Designing a minibinder against a phage protein

How do you hold on to a surface that is greasy in the middle and charged around the edges? That is the problem this phage protein poses. Its helices and strands expose hydrophobic side chains, with lysine, arginine and aspartate close by, and a 68-residue minibinder has to accommodate both kinds. Every structure and outcome here reflects a computer model's view of the interface, not a laboratory measurement.

Here is the target: MINMHVDLNIVDGDFVFNSSLSAGKLSAAKVIGQDVKHRIIESGLLVKLVKQRNVNGIAPVLTDLELEVEQDDRLKPGTILITYNSDKTLSIEAETKQYGIMKWAGA

And here is the starting binder: SNFSLEPLFKYLDEVEKNGKPSEETLEKAFEAIDSLVDNLGFSDDQVREILGPQYFQQWLQQRQRQQQ

At the start, the binder's opening loop and first helix lie along the target's Val50, Arg53, Lys88 and Leu90, while its second and third helices meet the target's Ile41 and Val47. We compare each variant with the reference, the best design so far.

1. We begin with Q46K, whose affinity is estimated to be lower than the reference's. Gln46, in the binder's third helix, hydrogen-bonds to the backbone of the target's Ile41 and rests against Val47. With lysine, the model cannot place the binder reliably. A charge may be unwelcome beside these hydrophobic residues.

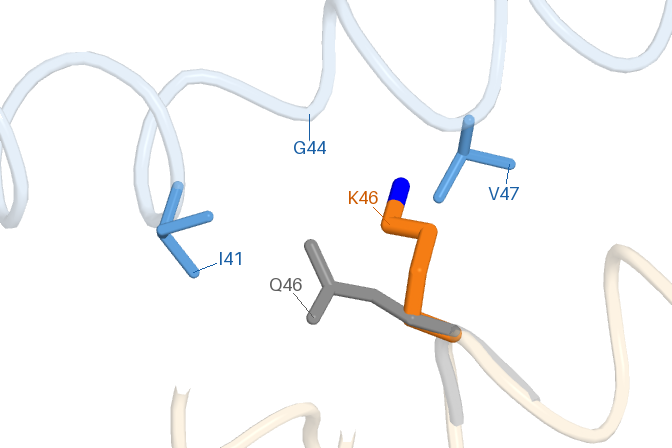
Q46K, overlaid on the earlier design's pose near the target's Ile41, Gly44 and Val47, with the old side chain gray, the new one orange and target residues blue. Here and below, any dashes link polar atoms that lie close in one sampled model; the text goes by what most predictions agree on, which may be fewer bonds.

2. E31Y is classed as neutral for predicted affinity. Neither glutamate nor tyrosine at this second-helix position makes lasting contact with the target, so the ring presumably has nothing to grip.

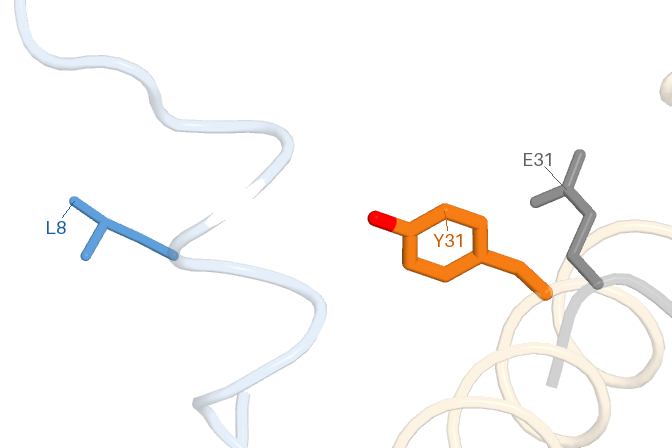
E31Y, shown with the target's Leu8.

3. Within the binder, L5F+E6M increases predicted affinity, and becomes the reference. These first-helix positions keep their partners: position 5 touches the target's Val50, and position 6 its Lys88. A ring may cover more hydrophobic surface, and methionine can lie along lysine's carbon chain, but this pair cannot tell us which matters.

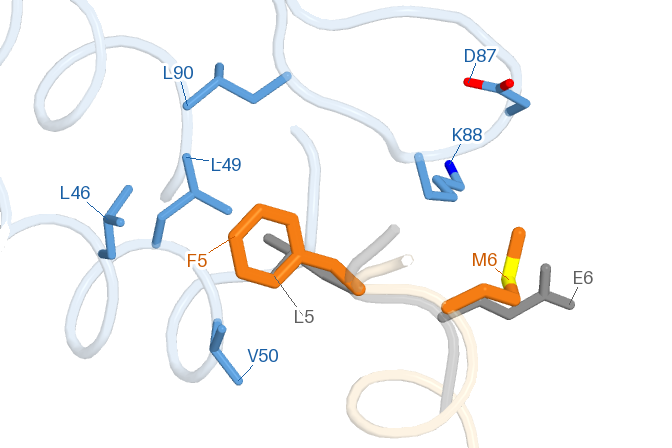
L5F+E6M near the target's Leu46, Val50, Lys88 and Leu90.

4. E16Q is a predicted improvement, and we carry it forward. In the first helix, Glu16 forms a salt bridge with the target's Arg53, which glutamine only grazes. Elsewhere, the binder's Phe3 gains contact with the target's Gly13 and a backbone hydrogen bond to Ala107, and the binder's Leu12 reaches the target's Lys51, while contacts from positions 9 and 49 drop away. Perhaps the overall fit outweighs the salt bridge.

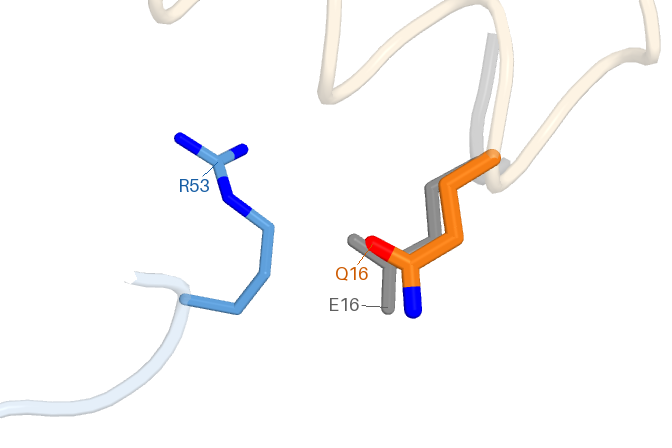
E16Q beside the target's Arg53.

5. The N39L variant is expected to lose affinity. Both side chains, in the second helix, touch the target's Asp12, but leucine offers its carboxylate no polar partner, which may be the cost. The binder's Phe3 also lets go of the target's Gly13 and Ala107.

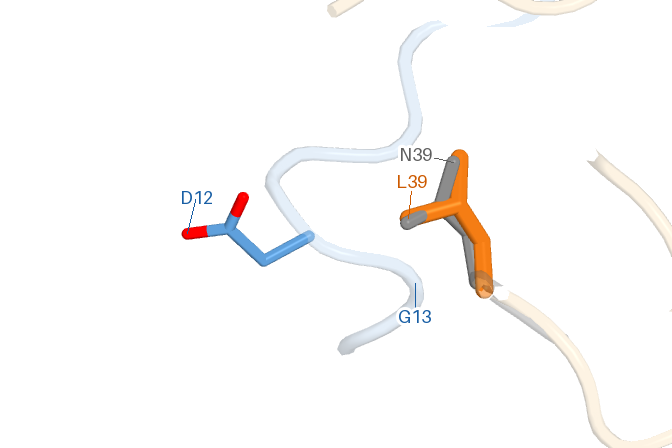
N39L with the target's Asp12 and Gly13.

6. I50T is likely to be very detrimental to binding. The binder's Ile50, in the third helix, sits against the target's Val47; with threonine, the placement becomes uncertain. A smaller, polar side chain probably covers that valine poorly.

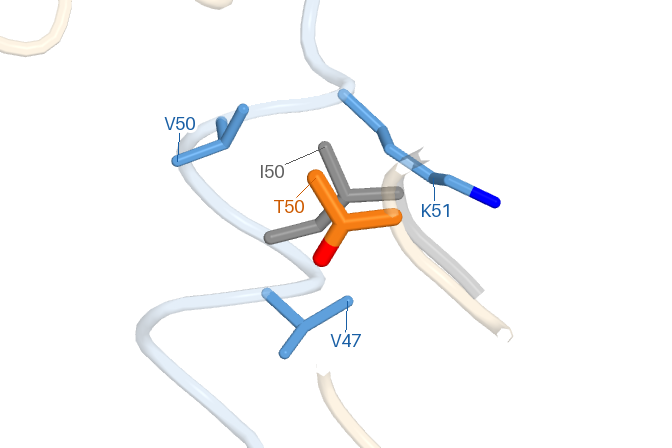
I50T near the target's Val47, Val50 and Lys51.

7. For F3L+S4A+E49Q, estimated affinity is far below the reference's. In the opening loop, Leu3 exchanges phenylalanine's contacts, including the target's Gly13 and Ala107, for Leu90 and Trp104. Ala4 gives up serine's hydrogen bond to the backbone of the target's Asp87 and just brushes Thr89. In the third helix, Gln49 keeps glutamate's contacts with the target's Val47 and Lys51. We cannot blame any one change.

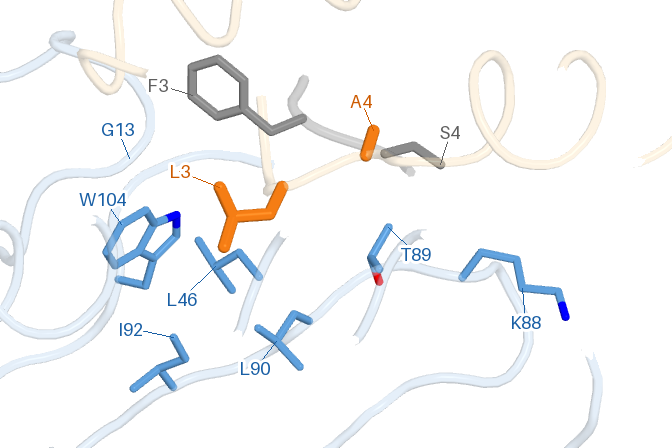
F3L+S4A near the target's Gly13, Thr89, Leu90 and Trp104.

8. F5L is classed as strongly reducing predicted affinity. In the current reference, Phe5 touches the target's Val50, Leu90 and Ala107, and its backbone hydrogen-bonds to that of Lys88. Restoring leucine leaves no dependable arrangement. This isolates position 5, and suggests the ring now bridges the target's helix and strand better than leucine can.

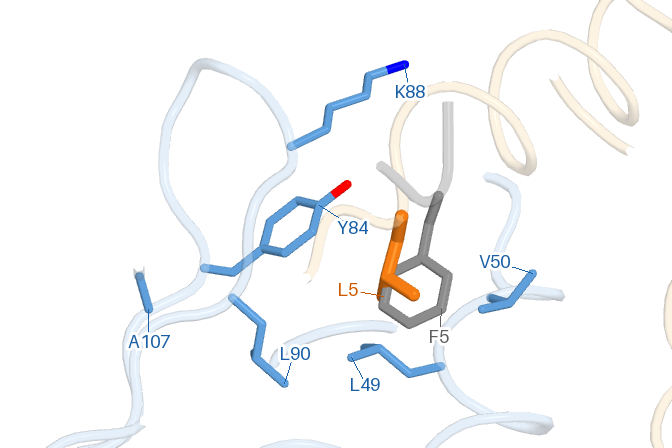
F5L among the target's Val50, Tyr84, Lys88, Leu90 and Ala107.

9. L40K sharply decreases predicted affinity. The binder's Leu40, in the second helix, nestles against the target's Gly13, Ile41 and Trp104. With lysine, the model is unsure where the binder goes, plausibly because burying a charge there is expensive.

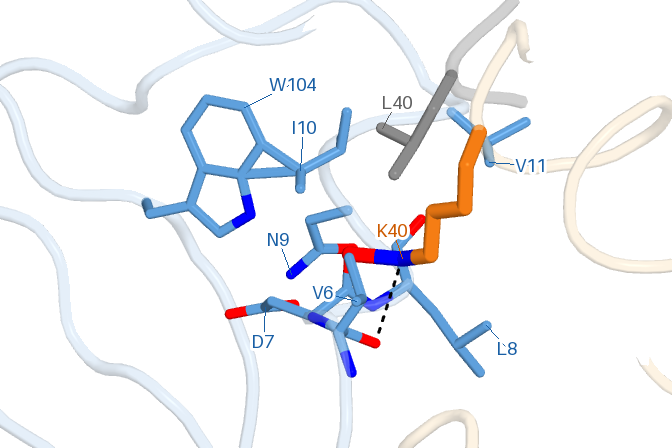
L40K, shown with the target's Val6 through Val11 and Trp104.

10. E49K is a large predicted step back. Position 49 keeps its backbone hydrogen bond to the target's Lys51 but leaves Val47, and the binder's Phe3 loses its bond to the target's Ala107. Repulsion between the new lysine and Lys51 is a reasonable explanation.

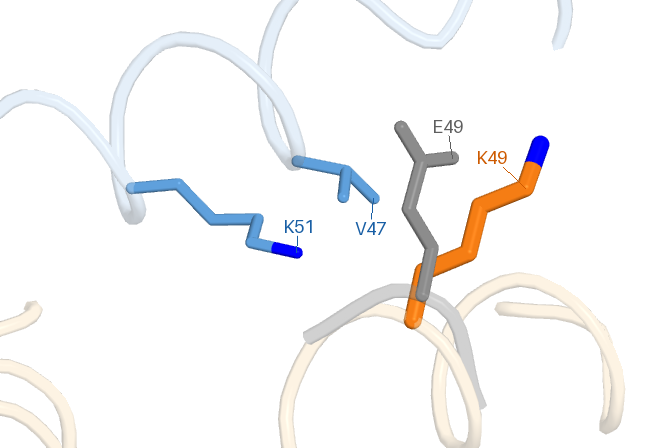
E49K beside the target's Val47 and Lys51.

11. The M6D+F9K+Q46A variant is expected to lose a great deal of affinity. Asp6 keeps methionine's contact with the target's Lys88 but not with Asp87, whose charge may repel it. In the same helix, Lys9 leaves the target's Lys88, touches Val50 and hydrogen-bonds to the backbone of Leu49, Val50 and Gln52. Ala46 loses the bond to the target's Ile41 and scarcely reaches Val47, and the binder's Leu40 also parts from Ile41.

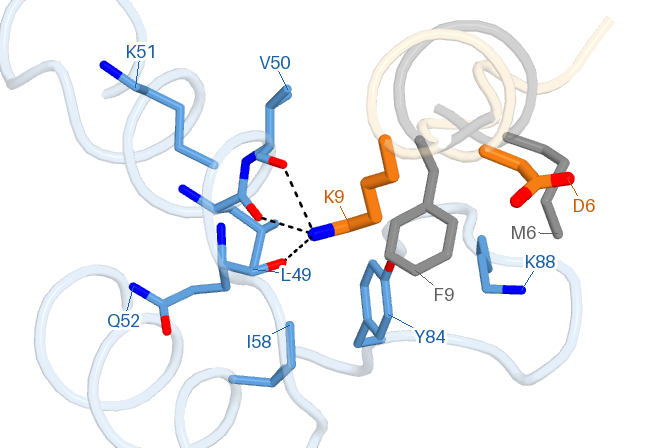
F9K+M6D near the target's Leu49, Val50, Gln52 and Lys88.

12. F9K alone is likely neutral for binding. Lysine makes those same hydrogen bonds and touches the target's Val50, this time retaining phenylalanine's contact with Lys88. The bonds may only repay the cost of taking lysine out of water. The previous loss therefore probably involves M6D, Q46A or the combination.

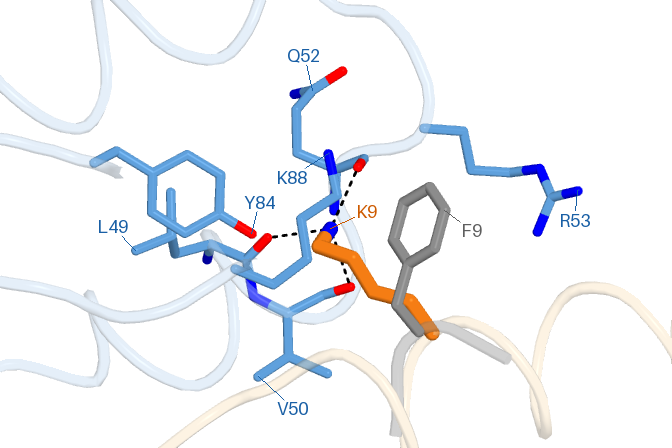
F9K with the target's Leu49, Val50, Gln52 and Lys88.

13. With S4E, estimated affinity falls far below the reference's. Ser4 hydrogen-bonds to the backbone of the target's Asp87; with glutamate, no trustworthy complex emerges. We may be pushing two negative charges together.

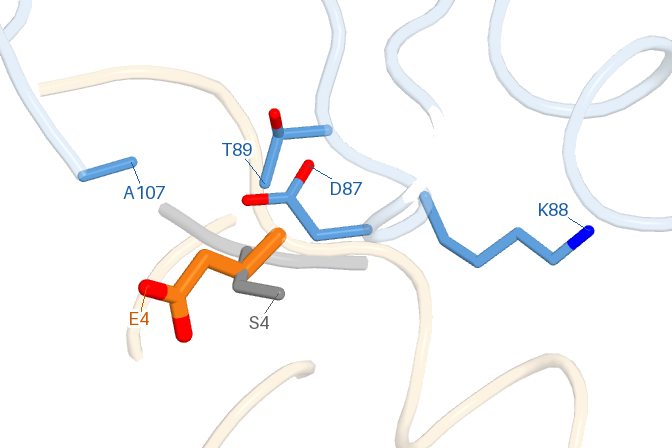
S4E near the target's Asp87, Lys88 and Thr89.

14. L40I is classed as leaving predicted affinity about the same. Isoleucine keeps the target's Ile41 and Trp104, although both it and the binder's Phe3 lose Gly13, and Phe3 loses Ala107. Hydrophobic character seems to matter more at position 40 than exact shape. We keep leucine.

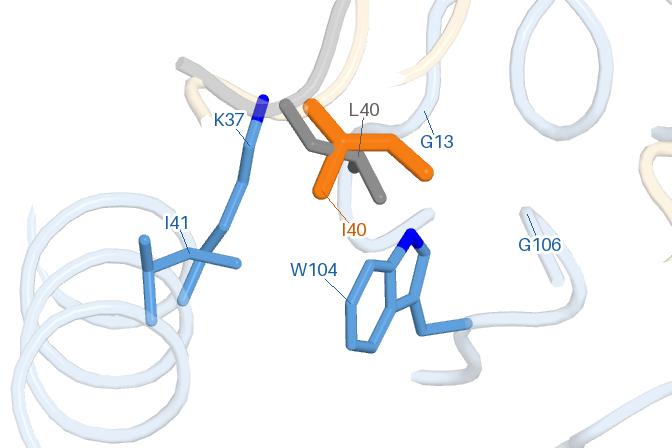
L40I with the target's Gly13, Ile41 and Trp104.

15. F9V increases predicted affinity, giving a new reference. Valine touches the target's Lys88, as phenylalanine does, and the binder's Phe3 loses its backbone bond to the target's Ala107. The contacts do not explain the gain, though a compact side chain might fit more easily.

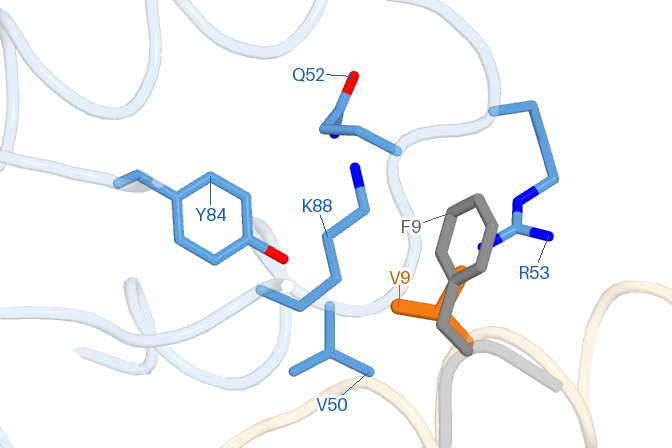
F9V near the target's Val50, Arg53, Tyr84 and Lys88.

16. M6E+Q16E+Q46M is predicted to make little difference, so the reference stays. Glu6 keeps the target's Lys88 but loses Asp87, and Glu16 restores the salt bridge to Arg53. Met46 replaces the hydrogen bond to the target's Ile41 with nonpolar contact and retains Val47. Gains and losses could be cancelling.

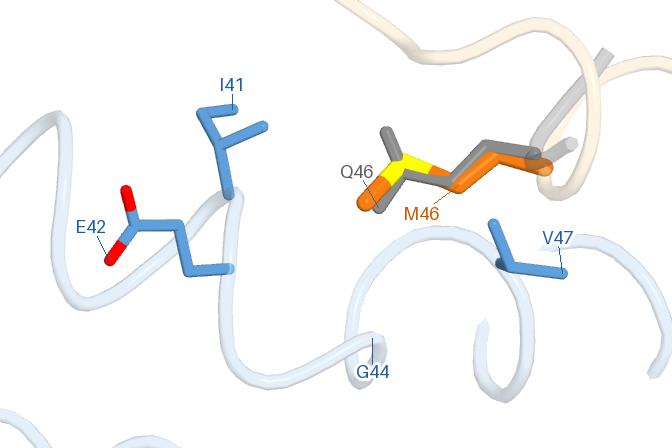
Q46M with the target's Ile41, Gly44 and Val47.

17. The F3L+S4N+E49M variant is expected to gain affinity, and takes over as the reference. Position 3 moves its backbone hydrogen bond from the target's Ala105 to Leu90, and the leucine lies against Leu90, Trp104 and Ala105. Asn4 trades the bond to the target's Asp87 for contact with Thr89. Met49 gives up the target's Val47 and a salt bridge to Lys51, keeping the backbone bond. The opening loop may sit better along the target's strands, but F3L also appears in variant 7, so no single change earns the credit.

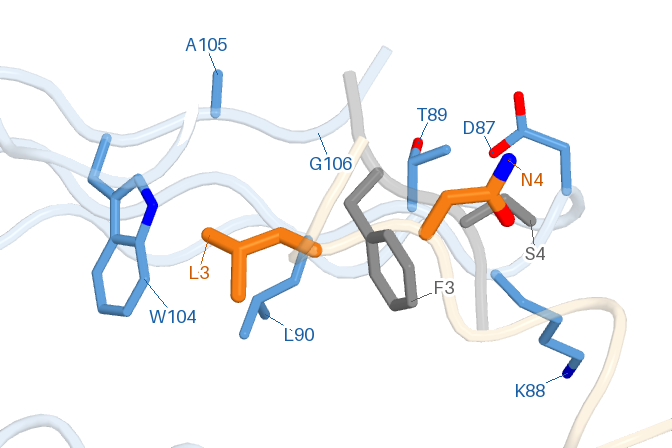
F3L+S4N near the target's Asp87, Thr89, Leu90, Trp104 and Ala105.

18. F5Q+D13I+Q16Y is likely to be highly detrimental to binding. In the reference, Phe5 touches the target's Leu46, Val50 and Leu90, while Asp13 forms a salt bridge with the target's Arg53 and Gln16 rests against it. The variant cannot be positioned with any certainty. Losing the ring is a suspect, given variant 8, but the other changes may contribute.

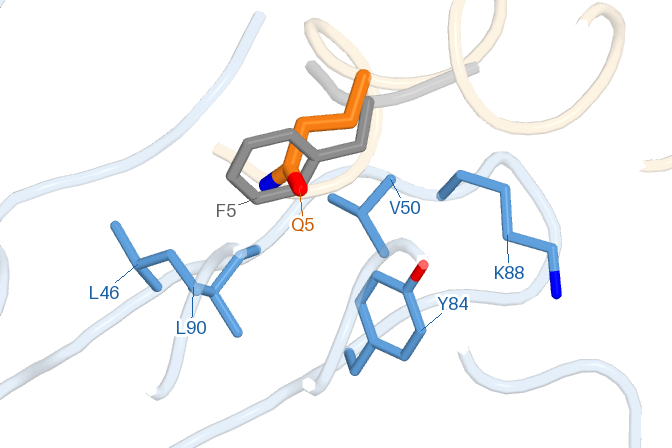
F5Q, overlaid on the earlier design's pose among the target's Leu46, Val50, Lys88 and Leu90.

The best design is variant 17, carrying F3L+S4N+L5F+E6M+F9V+E16Q+E49M. It is predicted to bind far better than the start, with a confidently modelled interface.

Its sequence is: SNLNFMPLVKYLDEVQKNGKPSEETLEKAFEAIDSLVDNLGFSDDQVRMILGPQYFQQWLQQRQRQQQ

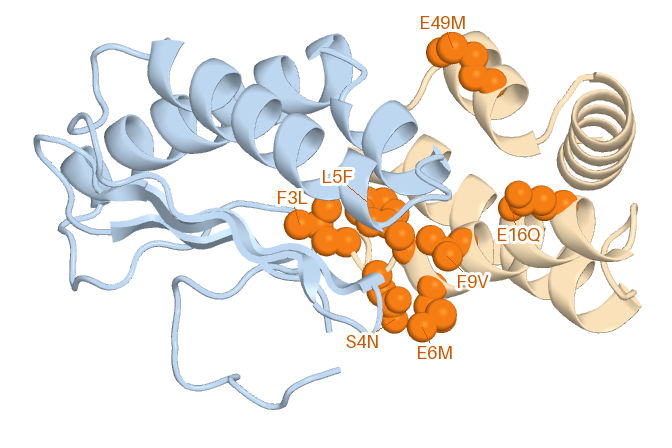
The final complex, with the target pale blue, the binder pale orange and side chains that differ from the start as orange spheres.

So what does this target want? The predictions favor hydrophobic anchors: phenylalanine at binder position 5 against the target's Leu46, Val50 and Leu90; leucine or isoleucine at 40 against its Ile41 and Trp104; and isoleucine at 50 against its Val47. They favor compact valine at 9, polar asparagine at 39, and glutamine over lysine at 46. Near the target's Arg53, the preferred design has neutral glutamine at 16 and keeps the salt bridge from Asp13, which is never tested alone. Leu3, Asn4, Met6 and Met49 are supported only in combinations.

The predictions argue against shrinking the anchors at 5 and 50, and against glutamate at 4 or lysine at 40, 46 or 49. They favor covering the greasy middle and keeping like charges apart at its edges.